# Designing a minibinder against a pentapeptide repeat protein

The surface this binder covers is made mostly of loops, with a short stretch of helix at one edge. It runs from a polar region rich in arginine, asparagine and aspartate, across small threonine and alanine side chains, to a hydrophobic patch of tryptophan, leucine and phenylalanine. It belongs to a pentapeptide repeat-containing protein from Micrococcales.

Target sequence: MTTTAVPHLTVVGPAYAQSVLADPQDRRGAVDATNYPVATTNEQVRAWVRLRAHRRQSLACVRLQYADLSGLNLSGAELTRADLFGASASGSRLTAADLTGAEMALMDLRGADLTAATLRGANLMGARIDETTVLDWIDWDRHTVWPAGLTPPAPLFDPPAA

Starting binder, 94 residues: MIRFDIDLDEEPEELYERLIRELSEEGRHRFSPFQKRLLRIVLHIAARSGPEELYEELSYIFESIIEDYDDDDDAEFFSSLFSQLYEERRRSSR

Computed backbone of the complex, before any changes:
């Protein structure tokens, strides 16, 4: 196991990740020790994410751009500052997940359950959110960026600044 | 079994800080970051919910966080917290 100063794994979705992994100069700060898995399939990414969430192991700062996380139970997951740009979490359970500072632009969140999730500072610009998305008891703040045309739910702790 | 001294007439943030202090300082419990975060959240839910709504919300959250989880520390902690929180909400709504 690497030190606590280094994120242990960069996890990427199959199609987009191959484009990113093809860059030989691609270095992540704490993820520089990340190996390129030979068989990084959608199933492997999903299994790894689910297992870490289930074990209460951190998913902070992981790279999951365009990953297919649909239908997964990620309740209570620590996804602080995760890069979820363009990922799908449709139909997923994100109950009580910590998405503080996460990059969530263009995510598919239709059918996702974000009950009691923390979205402080999260970027949800362009995310797909509709009436099937559950946003009950959401902790969010004035730095949270919501999709255009969406009326944000009442924040759990404080009302947003005017 | 962890015993929480819950008083729902306290503001939720004051109650949160008091419970953390009392259980930590007495050595009765060592909080994980997840336990602290969810404790804070459910205390705010309790402050805004009647007994039936609170029971439904806490039951849903509990089942979601333990469904695939085999560690009994979180299950015991949140089972104790949620049942005591519901009991106190019921008394305070009388």
């Amino acid at each position: 196991m690497t030190t606590t100063a280094v994120p242990h794994l960069t996890v990427v979705g199959p199609a987009y990740a191959q484009s990113v992994l093809a860059d030989p100069q691609d270095r992540r700060g704490a993820v520089d020790a990340t190996n390129y898995p030979v068989a990084t399939t959608n199933e492997q990414v999903r299994a790894w994410v689910r297992l870490r969430a289930h074990r209460r192991q951190s998913l902070a700062c992981v790279r999951l751009q365009y990953a297919d996380l649909s239908g997964l139970n990620l309740s209570g997951a620590e996804l602080t500052r995760a890069d979820l740009f363009g990922a799908s979490a449709s139909g997923s359970r994100l109950t009580a997940a910590d998405l503080t500072g996460a990059e969530m632009a263009l995510m598919d969140l239709r059918g996702a359950d974000l009950t009691a999730a923390t979205l402080r500072g999260a970027n949800l610009m362009g995310a797909r959110i509709d009436e099937t998305t559950v946003l009950d008891w959401i902790d969010w703040d004035r730095h949270t960026v919501w999709p255009a045309g969406l009326t944000p739910p009442a924040p759990l702790f404080d009302p947003p600044a005017a | 079994m962890i015993r929480f001294d819950i008083d729902l007439d306290e503001e939720p943030e004051e109650l949160y800080e008091r419970l953390i202090r009392e259980l930590s300082e007495e050595g009765r419990h060592r909080f994980s970051p997840f336990q602290k975060r969810l404790l804070r959240i459910v205390l705010h839910i309790a402050a805004r919910s009647g007994p039936e709504e609170l029971y439904e919300e806490l039951s849903y959250i509990f089942e979601s966080i333990i469904e695939d989880y085999d560690d009994d520390d979180d299950a015991e902690f949140f089972s104790s917290l949620f049942s005591q929180l519901y009991e106190e909400r019921r008394r305070s709504s009388r």

The binder's helix 2 reaches the hydrophobic patch, while helix 3 and the following loop cover the polar region. Target residues are always labelled as such, and all others belong to the binder. Every structure and outcome here is a computed prediction, plausible but untested by experiment.

## Trial 1: I41M, R48F and Y60E

Our model estimates that these mutations greatly diminish binding. In the starting design, I41 rests on target L156, R48 lies against target W137 and L156 and hydrogen-bonds to the nearby backbone, and Y60 hydrogen-bonds to target D113. The variant cannot be placed reliably on the target. Lost hydrogen bonds and repulsion between E60 and target D113 are plausible causes, but neither is isolated. The starting design remains the current lead.

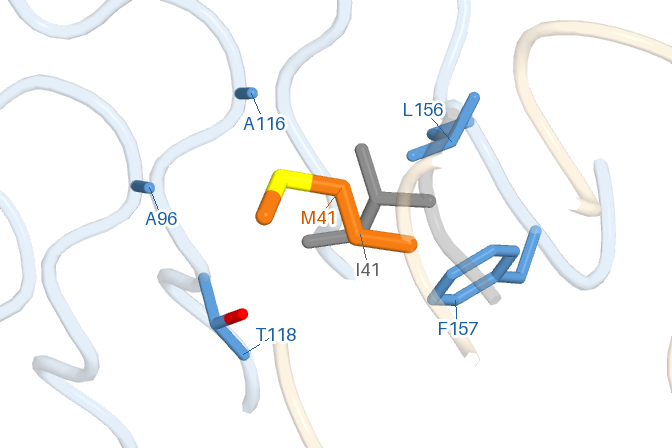
I41M near target A116, L156 and F157, with the old side chain gray, the new one orange and target residues blue. In every panel, a dashed line is a polar contact in that particular model; the discussion ignores those that don't recur across predictions.

## Trial 2: L38F

The L38F variant's predicted binding underperforms the current lead. On helix 2, L38 only grazes target A96, and phenylalanine finds no lasting contact. The backbone of I65 also loses its hydrogen bond to target R56, although D68 and Y69 gain contacts. The larger ring may shift the binder without adding packing of its own.

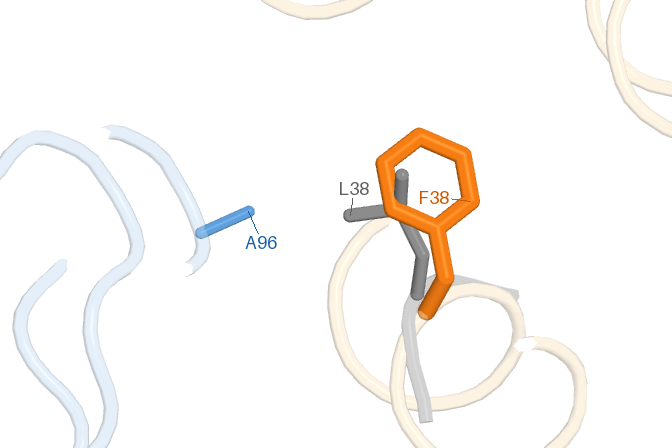
L38F beside target A96.

## Trial 3: I41L, S64N and I65W

The computed verdict on this trio is a large loss. In the current lead, I41 touches target L156, while the backbones of S64 and I65, on helix 3, hydrogen-bond to the target's polar region. No dependable binding arrangement emerges for the variant. Tryptophan may be too bulky for such a close approach, but the other mutations could share the blame.

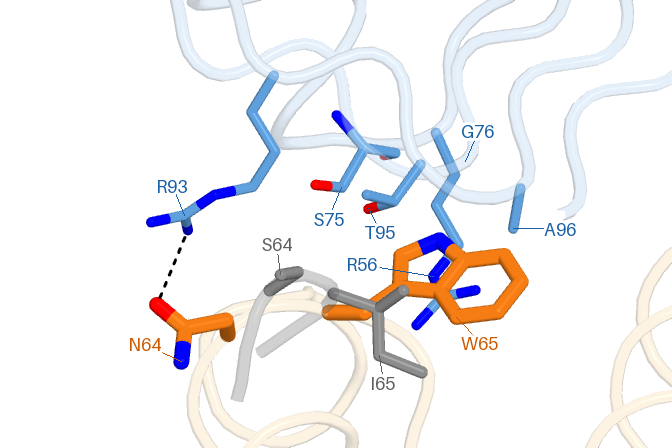
I65W and S64N near target R56, S75, R93 and T95.

## Trial 4: I45M

With I45M in place, the binder is predicted to outperform the current lead. Both side chains reach from helix 2 to target W137, but flexible, unbranched methionine may fit the indole ring better. Elsewhere, I41 gains contact with target A116, and D68 trades a hydrogen bond to target H54 for one to target N73 and a salt bridge with target R93. I45M is carried forward.

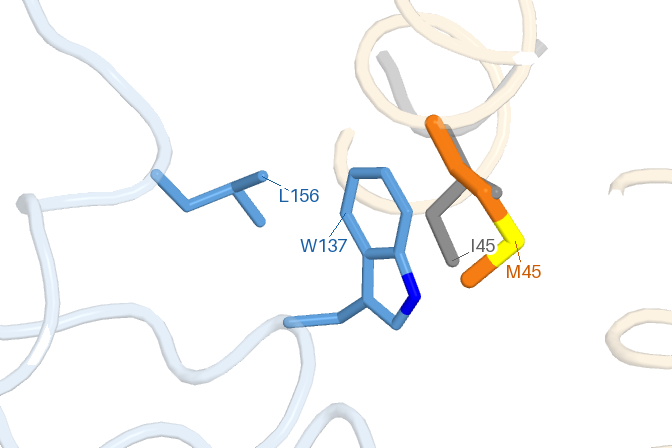
I45M beside target W137 and L156.

## Trial 5: I41W

In the I41W variant, the binder's modelled hold on the target is far weaker. I41 fits against target A116 and L156, whereas tryptophan leaves the model unable to settle on a complex. The space probably cannot accommodate so large a ring, and isoleucine stays.

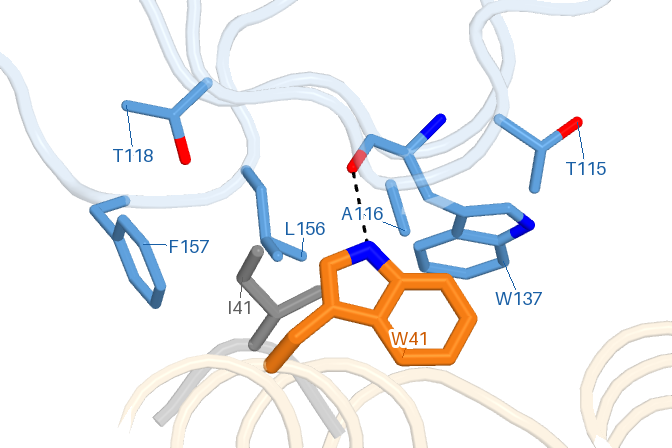
I41W among target A116, W137, L156 and F157.

## Trial 6: Y60K, S64D and Y69F

Our model estimates that these mutations boost binding. On helix 3, K60 replaces tyrosine's hydrogen bond to target D113 with a salt bridge. D64 keeps serine's packing against target T95 and adds a hydrogen bond to it, plus a salt bridge with target R93. D64 also sits near the negative target D113, a repulsion that K60 may offset.

In the loop, F69 gives up tyrosine's hydrogen bond to the backbone of target S75 but extends its packing to target N73 and S75. The credit cannot be divided, and all three mutations enter the current lead.

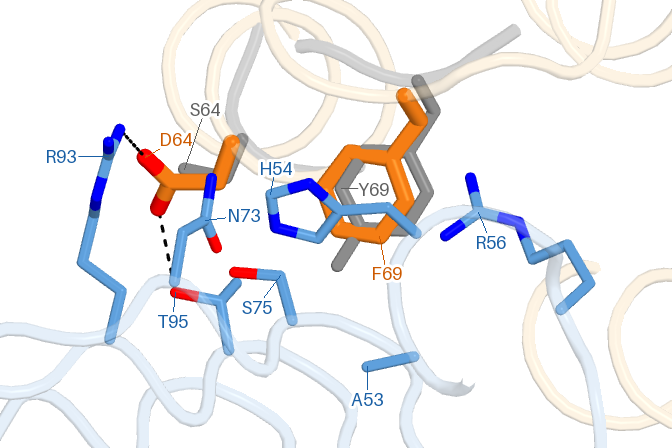
Y69F and S64D with target H54, R56, N73, S75, R93 and T95.

## Trial 7: F34L

The F34L variant's predicted binding outperforms the current lead. On helix 2, F34 lies against target R56 and G76, and leucine keeps only the glycine contact. However, L38, I41 and I61 now reach target A96, A116 and T115, respectively, suggesting that the smaller residue lets the helices settle closer. F34L is kept.

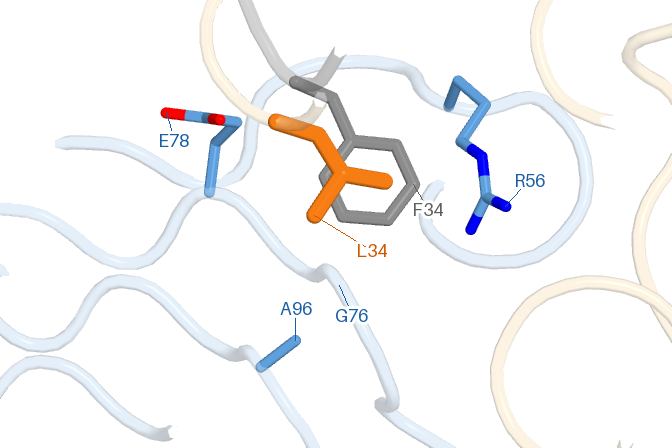
F34L near target R56 and G76.

## Trial 8: M45I

The computed verdict on M45I is a large loss. Isoleucine still touches target W137, and E57 now hydrogen-bonds to that ring, but I61 loses target T95 and T115. The branched side chain may alter how helix 3 sits. The current lead keeps methionine.

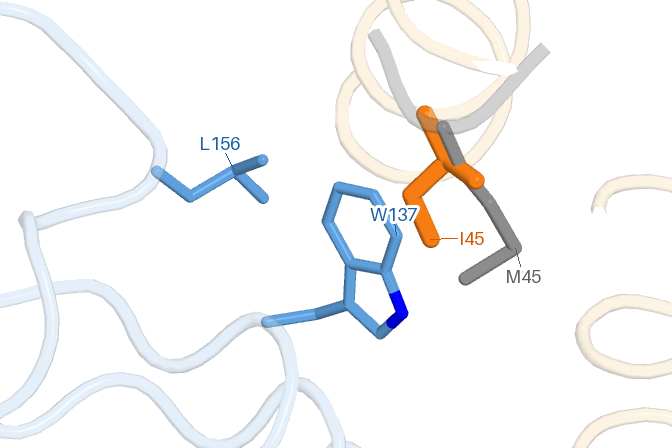
M45I beside target W137 and L156.

## Trial 9: S49L

With S49L in place, the binder roughly matches the current lead in predicted binding. This loop serine barely reaches target W137, whereas leucine packs against it. Meanwhile, H44 loses target L156 and I61 loses target T115, which may cancel the benefit. S49L is not adopted.

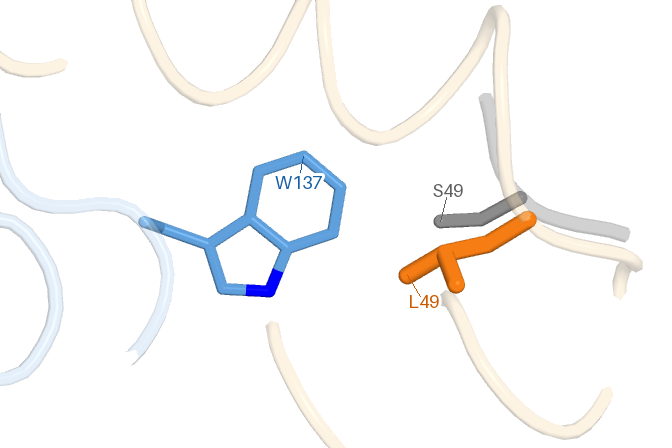
S49L beside target W137.

## Trial 10: D9S, S32T and M45I

In this variant, the binder's hold is expected to be weaker. Loop positions 9 and 32 make no stable target contact before or after. I45 keeps methionine's contact with target W137, but again E57 engages that ring and I61 loses target T115. The resemblance to trial 8 points to M45I, and none of the mutations is kept.

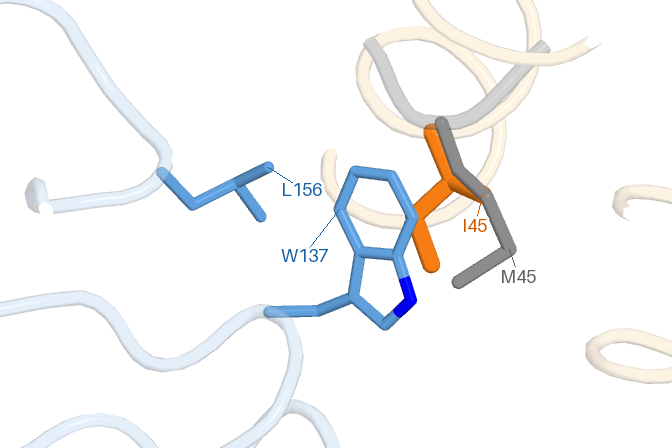
M45I with target W137 and L156.

## Trial 11: D64Y

Our model estimates that D64Y sharply diminishes binding. Tyrosine lies against target R93 and T95 but forfeits aspartate's salt bridge and hydrogen bond to them. Packing seems a poor substitute, even with the repulsion from target D113 removed. Aspartate stays.

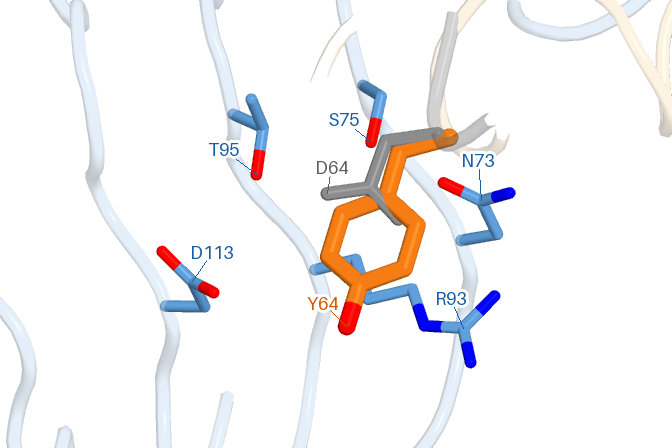
D64Y among target N73, R93, T95 and D113.

## Trial 12: I61A

The I61A variant's predicted binding falls far below the current lead's. From helix 3, I61 covers target T95 and T115. Alanine still touches the latter and makes a backbone hydrogen bond to the former, but D64 loses its hydrogen bonds to target N73 and T95. Isoleucine's bulk may position its polar neighbour, and it is retained.

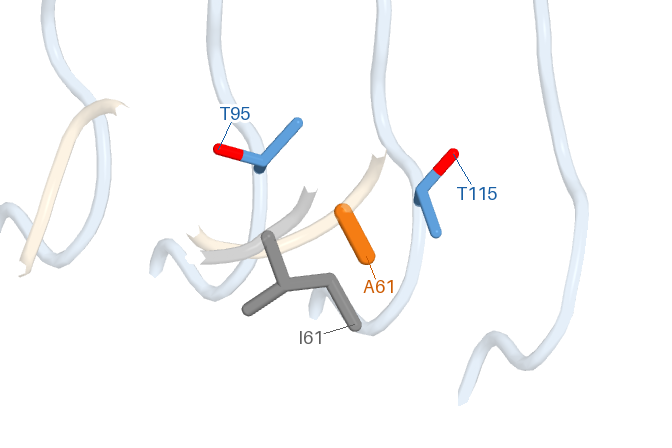
I61A beside target T95 and T115.

## Trial 13: I41T

The computed verdict on I41T is roughly neutral. Threonine preserves isoleucine's contacts with target A116 and L156, though not with target F157. Both side chains branch at the beta carbon, so compact shape may matter more here than hydrophobicity. The current lead is unchanged.

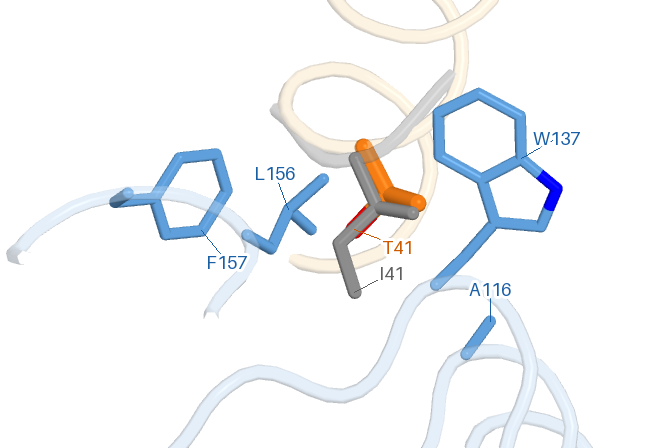
I41T near target A116, L156 and F157.

## Trial 14: D64L

With D64L in place, the binder is predicted to underperform the current lead by a wide margin. Leucine touches target R93 and T95 but loses all of aspartate's polar bonds, and a new salt bridge from E67 to target R93 does not rescue it. Together with D64Y, this suggests that the site needs charge and hydrogen bonding. D64 remains.

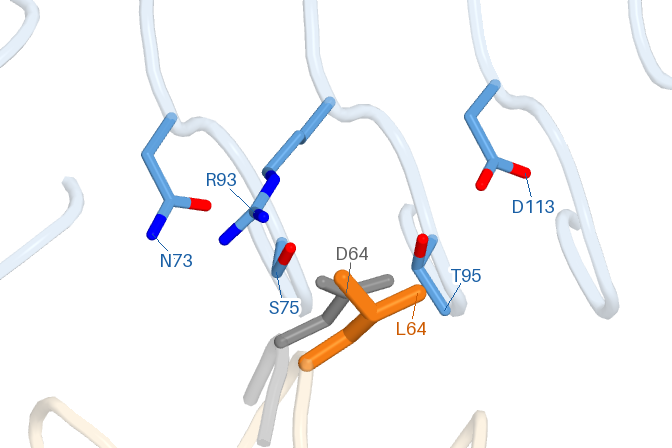
D64L among target N73, R93, T95 and D113.

## Trial 15: R28G, M45I and E57T

In this variant, the binder's modelled hold is stronger. Loop position 28 has no lasting target contact either way, and position 45 still touches target W137. On helix 3, T57 removes a negative charge near target D136 and only brushes target W137, against which E53 now packs. L34 gains target R56, although R37 loses its salt bridge with target D98, and I41 and I61 lose some packing.

Since M45I alone is unfavorable, its companions apparently compensate. Relief of repulsion by E57T is a reasonable explanation, but R28G cannot be excluded. All three are carried forward.

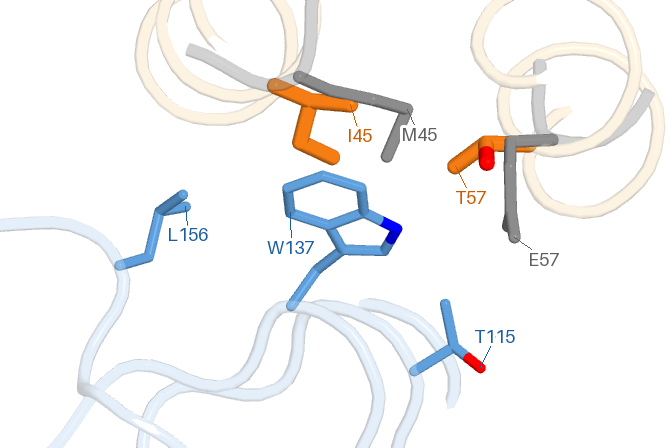
M45I and E57T near target T115, W137 and L156.

## The resulting design

The trial 15 variant is the best overall, with a confidently modelled interface and far better predicted binding than the start. It carries R28G, F34L, E57T, Y60K, S64D and Y69F.

Final sequence: MIRFDIDLDEEPEELYERLIRELSEEGGHRFSPLQKRLLRIVLHIAARSGPEELYETLSKIFEDIIEDFDDDDDAEFFSSLFSQLYEERRRSSR

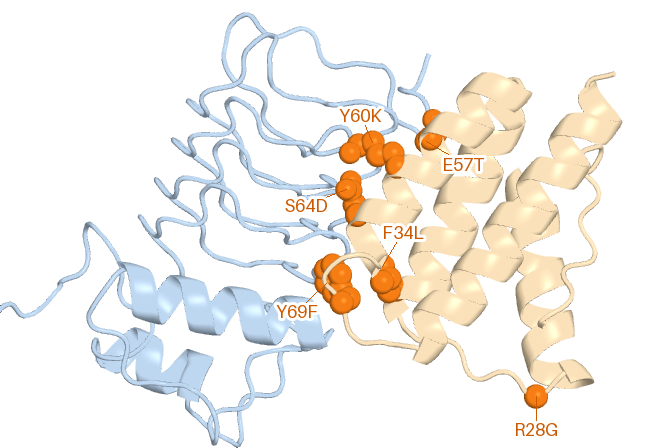
The whole final complex, with the target pale blue, the binder pale orange and side chains that differ from the start as orange spheres.

## What this target wants from a binder

Along helix 2, the predictions favor moderately sized side chains: leucine at 34 and 38, and isoleucine or threonine at 41. R37, H44 and R48 keep contact with the target in both the starting and final designs. Against target W137, methionine is preferred at 45 while E57 is present, and isoleucine does well alongside T57 and G28.

On helix 3, the predictions favor isoleucine at 61 over target T95, and aspartate at 64 to pair with target R93 and T95. Lysine at 60, facing target D113, and phenylalanine at loop position 69 are supported only as part of a group. The changes to avoid are large aromatic rings at 34, 38 and 41, trimming 61 to alanine, and exchanging the polar bonds at 64 for hydrophobic packing.